Scientist: The target is an IrrE N-terminal-like domain-containing protein: MSPVEAALETLAHTMGITVIETSKLGSTLNACFHPPTQTIFIKIGLDPVTRRCAIAHELGHAHYGHNCSTPGAERQADEWAAQQLLDVGDVEAVGLECEGSAAAMAAELGVTPHLLVLWMGMYERGRIQPEKRAC

The starting design is a nanobody: EVQLVESGGGLVQPGGSLTLSCAASGFTFSDYLMAWYRQAPGKKRELVAGVLDDGSTKYMDSVKGRFTISRDNAKNSVYLQMNSLRAEDTAVYYCAAVRVAGYSGGSFYWGQGTLVTVSS

The two are predicted to dock like this:
Amino acid sequence: MSPVEAALETLAHTMGITVIETSKLGSTLNACFHPPTQTIFIKIGLDPVTRRCAIAHELGHAHYGHNCSTPGAERQADEWAAQQLLDVGDVEAVGLECEGSAAAMAAELGVTPHLLVLWMGMYERGRIQPEKRAC
Amino acid sequence: EVQLVESGGGLVQPGGSLTLSCAASGFTFSDYLMAWYRQAPGKKRELVAGVLDDGSTKYMDSVKGRFTISRDNAKNSVYLQMNSLRAEDTAVYYCAAVRVAGYSGGSFYWGQGTLVTVSS
């Protein structure tokens, strides 16, 4: 078990959320959150980045107490996931290393490009504060 | 140069109390979920208690009401107050610092562990 998997599992457990891998989600869903049991069902066989982002998104539903999937609830879950998975200091450092390529940055940060772009939008609008560093 | 240094373990009688401490350095402490795990001989390591960066806490069922996790962000420290100790609480206790954000998808750090023995 990698440090990344252990960290996400520890976060879920500390939030009171059970994570179960399943083959029963069908072809179009990567994950879902079941409020009555406080359980995230995650599709078996996802690549590590897709799995990580899918679990974090469902943890966002748990965090806000969502019980149905509205466009607003989906946006809140995505924004929460982006803020959990991305740190301003690391995004700024990776941006320098990758010469600002969003695709390369997303790969290095272990997130989908969708979440990185969402995060960057929040950063540009001042919802996420720049890292206060000497360099 | 991340360091987690546990202290406070020892031998105690059933019904007794101990306070475990974990001093952290090398990272921005307030950004991390802090947790205590334990491992008894021949058993898997298990989460005992966790405290999120917002102060919310979670406990394994067998320790609820007996153990209290707390954090002091000014001292970069996390504590586990263990009361009403039982023989089944005998284990090596590990401090953990957990962050799901970061370069390469996050970080998970362990301390070296401190032994708690509950024996009459």

How does it sit?

Colleague: All structures and binding effects here are computed, not measured. Numbering is sequential along each chain, not by an antibody scheme. The site is mostly helical. The binder's L33, Y37, L47, L52 and K58 lie along target T10 to T14. In CDR3, V100 nestles among target A7, L8, L11, Q84 and L85, while R99 forms salt bridges with target D87 and D90. This design is our reference until a step improves on it.

Scientist: Does A101I in CDR3 increase predicted binding, decrease it or leave it unchanged?

Colleague: It decreases it sharply. Alanine rests against target L85 and L86, and its backbone hydrogen-bonds to that of Q84. With isoleucine, no reliable binding arrangement emerges. A larger, branched side chain probably cannot fit where the backbones come so close.

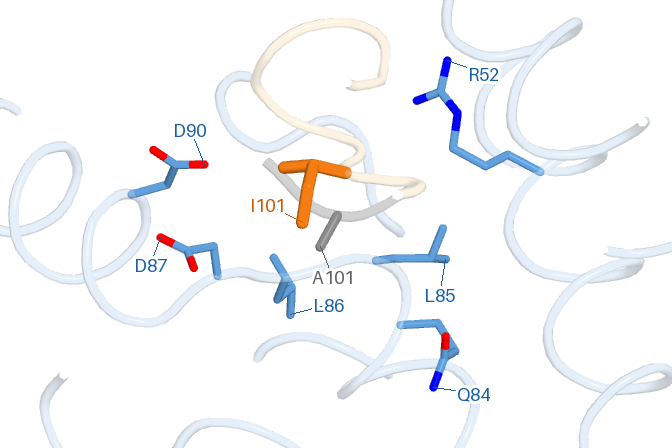
A101I beside target Q84, L85 and L86, with the old side chain gray, the new one orange and target residues blue. In every panel, a dashed line is a polar contact in that particular model; the discussion ignores those that don't recur across predictions.

Scientist: Is L33I in CDR1 predicted to damage binding?

Colleague: It is, severely. Leucine lies against target T10, L11 and T14, whereas the variant cannot be placed with confidence. The side chains are similarly sized and hydrophobic, so the position of the branch may be what matters.

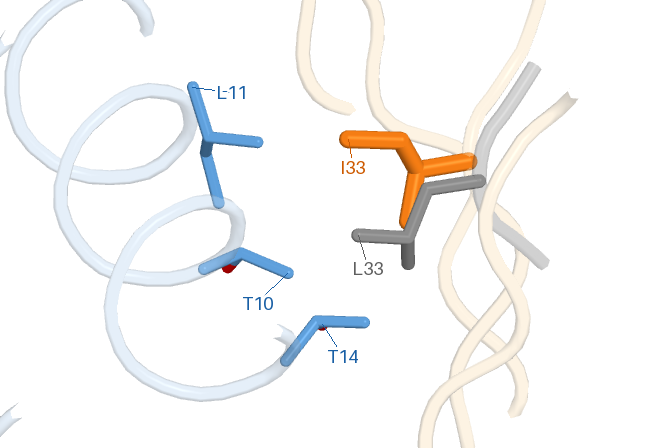
L33I with target T10, L11 and T14.

Scientist: Is V100W in CDR3 an upgrade or a downgrade?

Colleague: A large predicted downgrade. Valine fills a mostly hydrophobic patch around target L8, L11 and L85, with a backbone hydrogen bond to the target's R52. Tryptophan gives no convincing complex, plausibly because its rings are too big for the space.

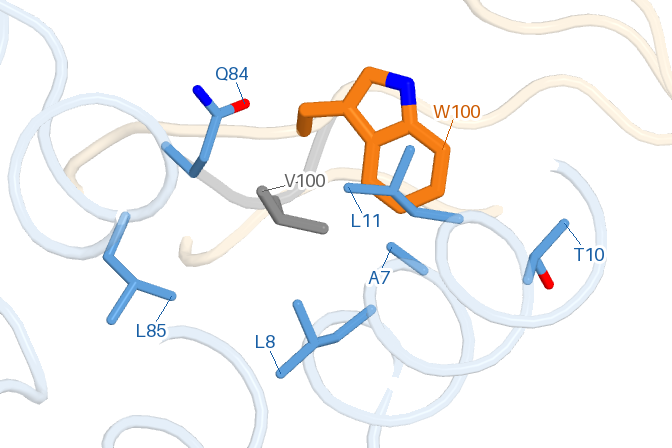
V100W among target A7, L8, L11, Q84 and L85.

Scientist: How would you characterise the impact of G105Y, in CDR3, on the bound state?

Colleague: The modelled bound state is greatly destabilised. Glycine's backbone hydrogen-bonds to the target's R52, but with tyrosine the binder's placement becomes uncertain. The loop may need glycine's flexibility, or simply lack room for a ring.

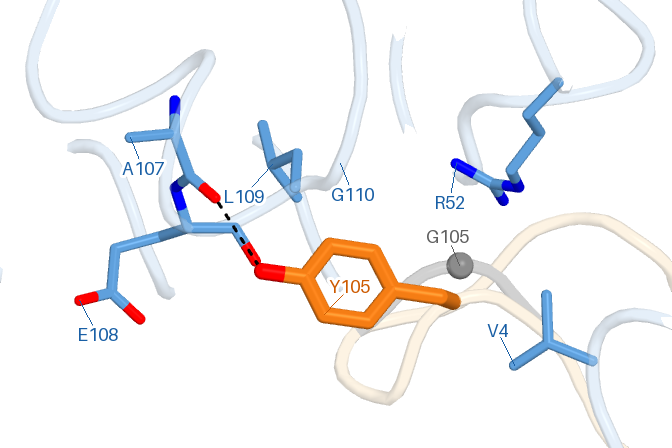
G105Y near target R52, E108 and L109.

Scientist: How would you classify the effect of L52R, in the binder's CDR2?

Colleague: Predicted binding is increased. Leucine touches only target T14, while arginine also reaches L11, and binder Y103 gains packing against target E108. Arginine's length seems useful, since its hydrocarbon stem can lie along a helix while its tip stays hydrated. This variant becomes the reference.

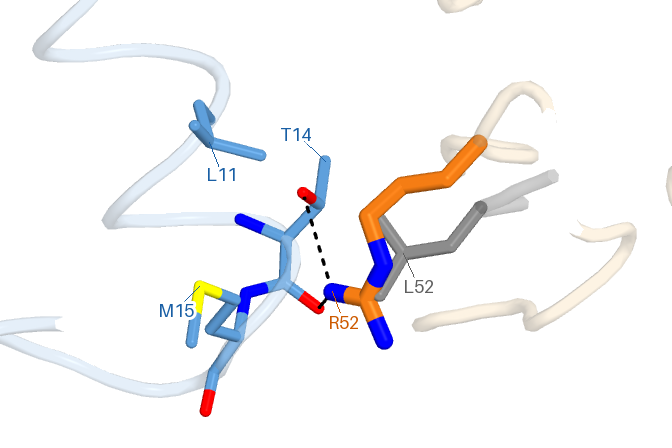
L52R with target L11, T14 and M15.

Scientist: Does F108L in CDR3 damage binding?

Colleague: It does; predicted binding suffers. Phenylalanine covers target P3, A6 and A7, and leucine lets go of P3. Binder S104 also loses its backbone hydrogen bond with target E108, although binder L47 picks up target T14. The smaller side chain apparently covers this nonpolar patch less well.

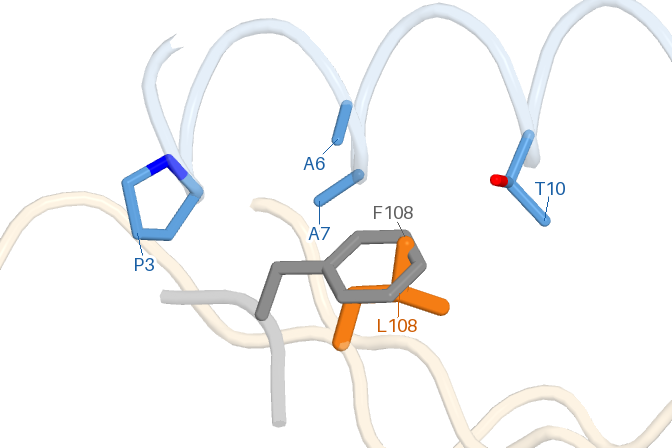
F108L beside target P3, A6 and A7.

Scientist: And F108Y, upgrade or downgrade?

Colleague: A large predicted downgrade. Tyrosine keeps the contacts with target P3, A6 and A7, but binder V100 slips from target L8, and binder Y103 stops packing against target E108. The added hydroxyl may be awkward to accommodate, though the contacts hardly explain so large a drop.

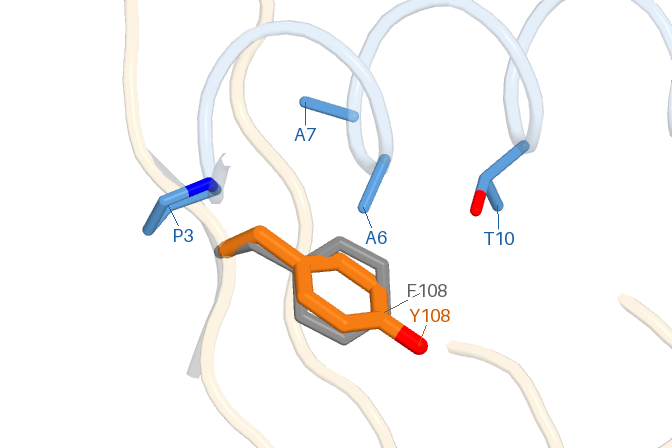
F108Y beside target P3, A6 and A7.

Scientist: What does F108R do to the bound state?

Colleague: It is predicted to destabilise it greatly. The ring that covers target P3, A6 and A7 is gone, and no dependable pose remains. Those nonpolar side chains presumably offer little to a charged group.

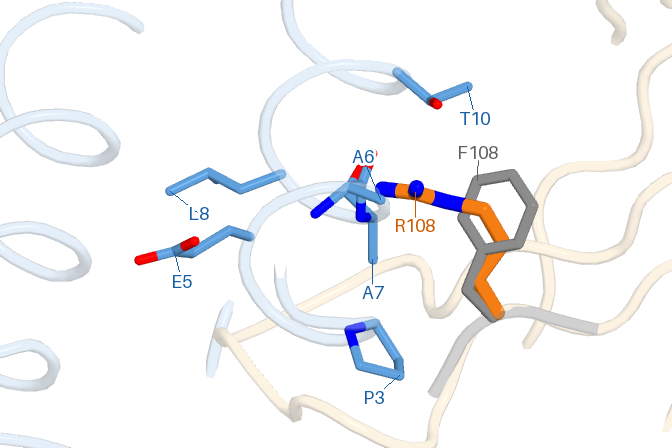
F108R laid onto the reference pose, near target P3, E5, A6 and A7.

Scientist: With R52Y in the binder's CDR2, is binding increased, decreased or unchanged?

Colleague: Greatly decreased, by prediction. Arginine lies against target L11 and T14, while the tyrosine variant has no trustworthy placement. A rigid ring may fit this spot less readily than either arginine or leucine.

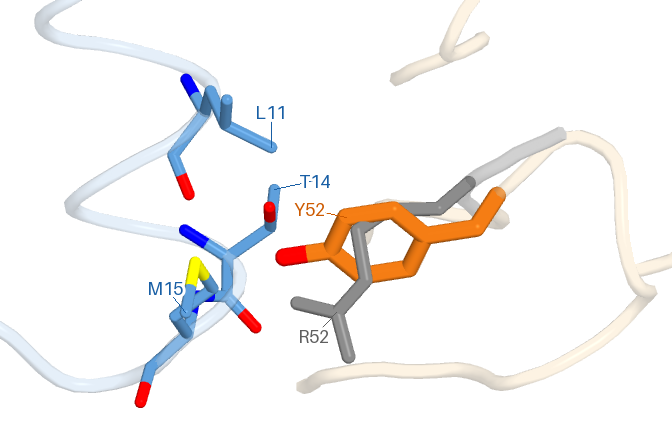
R52Y laid onto the reference pose, near target L11, T14 and M15.

Scientist: Does K58Y in CDR2 damage binding?

Colleague: It doesn't; predicted binding improves. Lysine contacts only target T14. Tyrosine keeps that contact, packs against target H13 and hydrogen-bonds to it. A ring with a polar tip likely suits histidine, which is itself both aromatic and polar. The reference now carries L52R and K58Y.

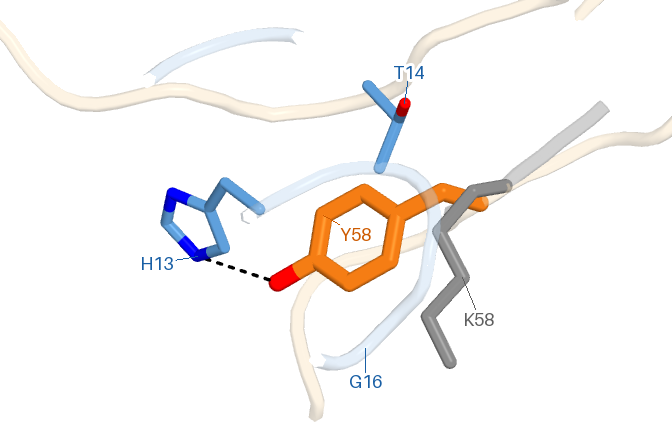
K58Y with target H13, T14 and G16.

Scientist: Is G102A in CDR3 an upgrade or a downgrade?

Colleague: Neither; the prediction is a sideways move. Glycine only grazes the target, whereas alanine meets target R52 and G110 and makes a backbone hydrogen bond with L85. Binder Y103 and S107 gain packing too. However, binder R99 loses its salt bridge to target D90, V100 its hydrogen bond to target R52, and A101 its contact with target L85. Gains and losses seem to cancel, and the mutation is not kept.

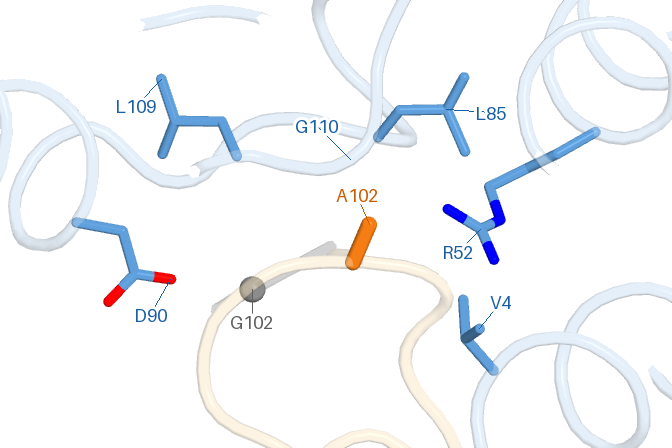
G102A among target R52, L85, D90, L109 and G110.

Scientist: How does R52L, restoring the binder's original leucine, affect the bound state?

Colleague: The modelled bound state is destabilised. In the current reference, arginine hydrogen-bonds to the backbone and side chain of target T14 and leans on M15. Leucine merely rests against T14. Its side chain cannot form hydrogen bonds, which may be why arginine is still preferred alongside binder Y58.

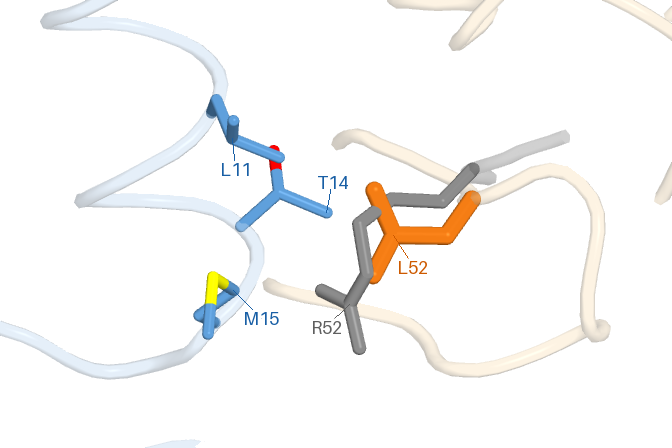
R52L with target L11, T14 and M15.

Scientist: How would you classify the effect of S107L in CDR3?

Colleague: Predicted binding is decreased. Serine and leucine both just brush target A7, so the extra hydrophobic bulk buys no packing. Meanwhile binder S104 loses its backbone bond with target E108, suggesting that the loop shifts.

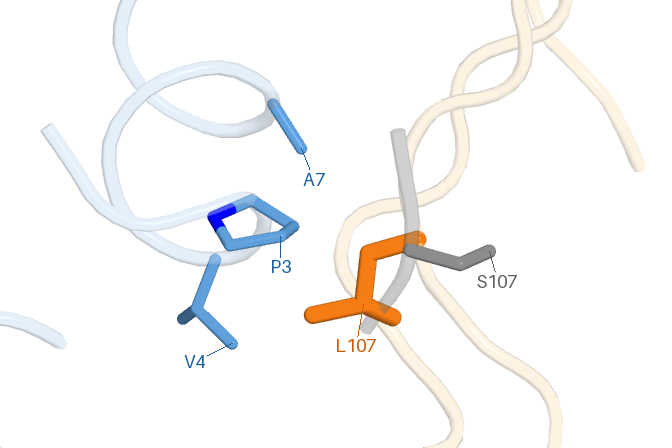
S107L near target P3, V4 and A7.

Scientist: Does V100M in CDR3 harm binding?

Colleague: It does; binding is expected to suffer. Methionine retains target A7, L8, L11 and L85, but gives up Q84 and the backbone hydrogen bond to target R52, even as binder A101 gains target D87. Taken with the tryptophan result, this suggests a space best suited to a compact side chain.

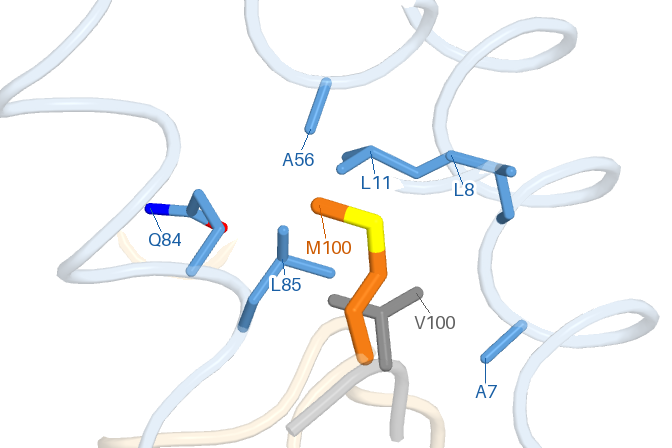
V100M among target A7, L8, L11, Q84 and L85.

Scientist: Is R99F in CDR3 an upgrade or a downgrade?

Colleague: A predicted downgrade. Arginine pairs with the negative charges of target D87 and D90, while phenylalanine only skims A7, D87 and K132. Binder V100, S104 and F108 also lose their respective contacts with target L85, E108 and A7. The salt bridges may help seat the whole loop.

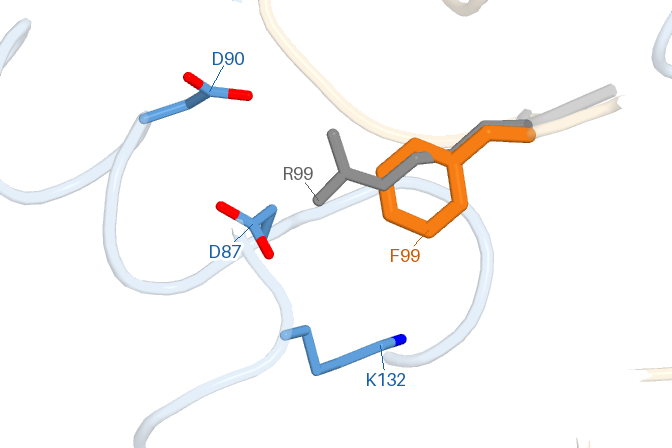
R99F near target D87, D90 and K132.

Scientist: How would you characterise the impact of F108P on the bound state?

Colleague: It is strongly destabilised in the prediction. Proline keeps target A7 but not P3 or A6, and the backbone bonds from binder S104 to target E108 and from binder G105 to target R52 disappear. Besides covering less surface, proline restricts the backbone and probably distorts CDR3.

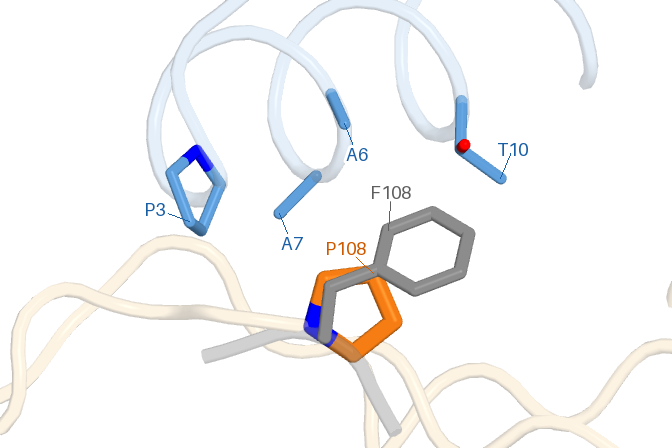
F108P beside target P3, A6 and A7.

Scientist: With Y58Q in CDR2, is binding increased, decreased or unchanged?

Colleague: Predicted binding is decreased. Glutamine touches target T14 and G16 but loses tyrosine's hold on H13. The binder also loses R99's salt bridge to target D90 and S104's backbone bond to target E108. Binder L33 gains target T10, and binder D31 no longer sits near the like charge of target D87, but these apparently don't compensate. Polarity alone seems no substitute for the ring.

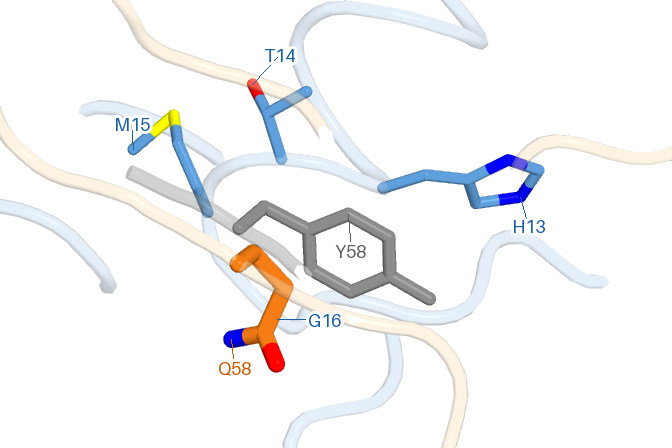
Y58Q with target H13, T14, M15 and G16.

Scientist: Which design is best overall?

Colleague: The one carrying L52R and K58Y, which has a confidently modelled interface and is predicted to bind far better than the start: EVQLVESGGGLVQPGGSLTLSCAASGFTFSDYLMAWYRQAPGKKRELVAGVRDDGSTYYMDSVKGRFTISRDNAKNSVYLQMNSLRAEDTAVYYCAAVRVAGYSGGSFYWGQGTLVTVSS

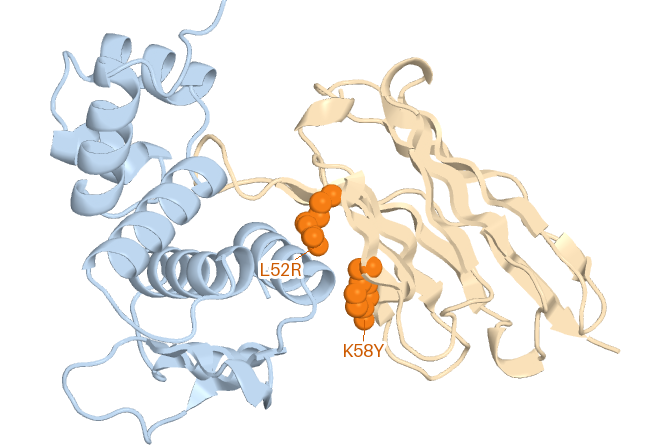
The final complex, with the target pale blue, the binder pale orange and the side chains from L52R and K58Y as orange spheres.

Scientist: So what does this target want from a binder?

Colleague: Around target H13 to M15, the predictions favour side chains that both pack and hydrogen-bond: arginine at binder position 52 and tyrosine at 58, with leucine kept at 33 against target L11 and T14. In CDR3 they favour a positive R99 facing target D87 and D90, compact V100 and A101 against the hydrophobic surface, glycine at 105, and phenylalanine at 108 over target P3, A6 and A7.

They disfavour extra bulk at binder positions 100, 101, 105 and 107, isoleucine at 33, aromatic replacements like those tried at 52 and 99, and every substitute tried at 108. Several poorer variants also lose the backbone bond between binder S104 and target E108, so the predictions appear to favour preserving the shape of CDR3 while adding contacts through CDR2.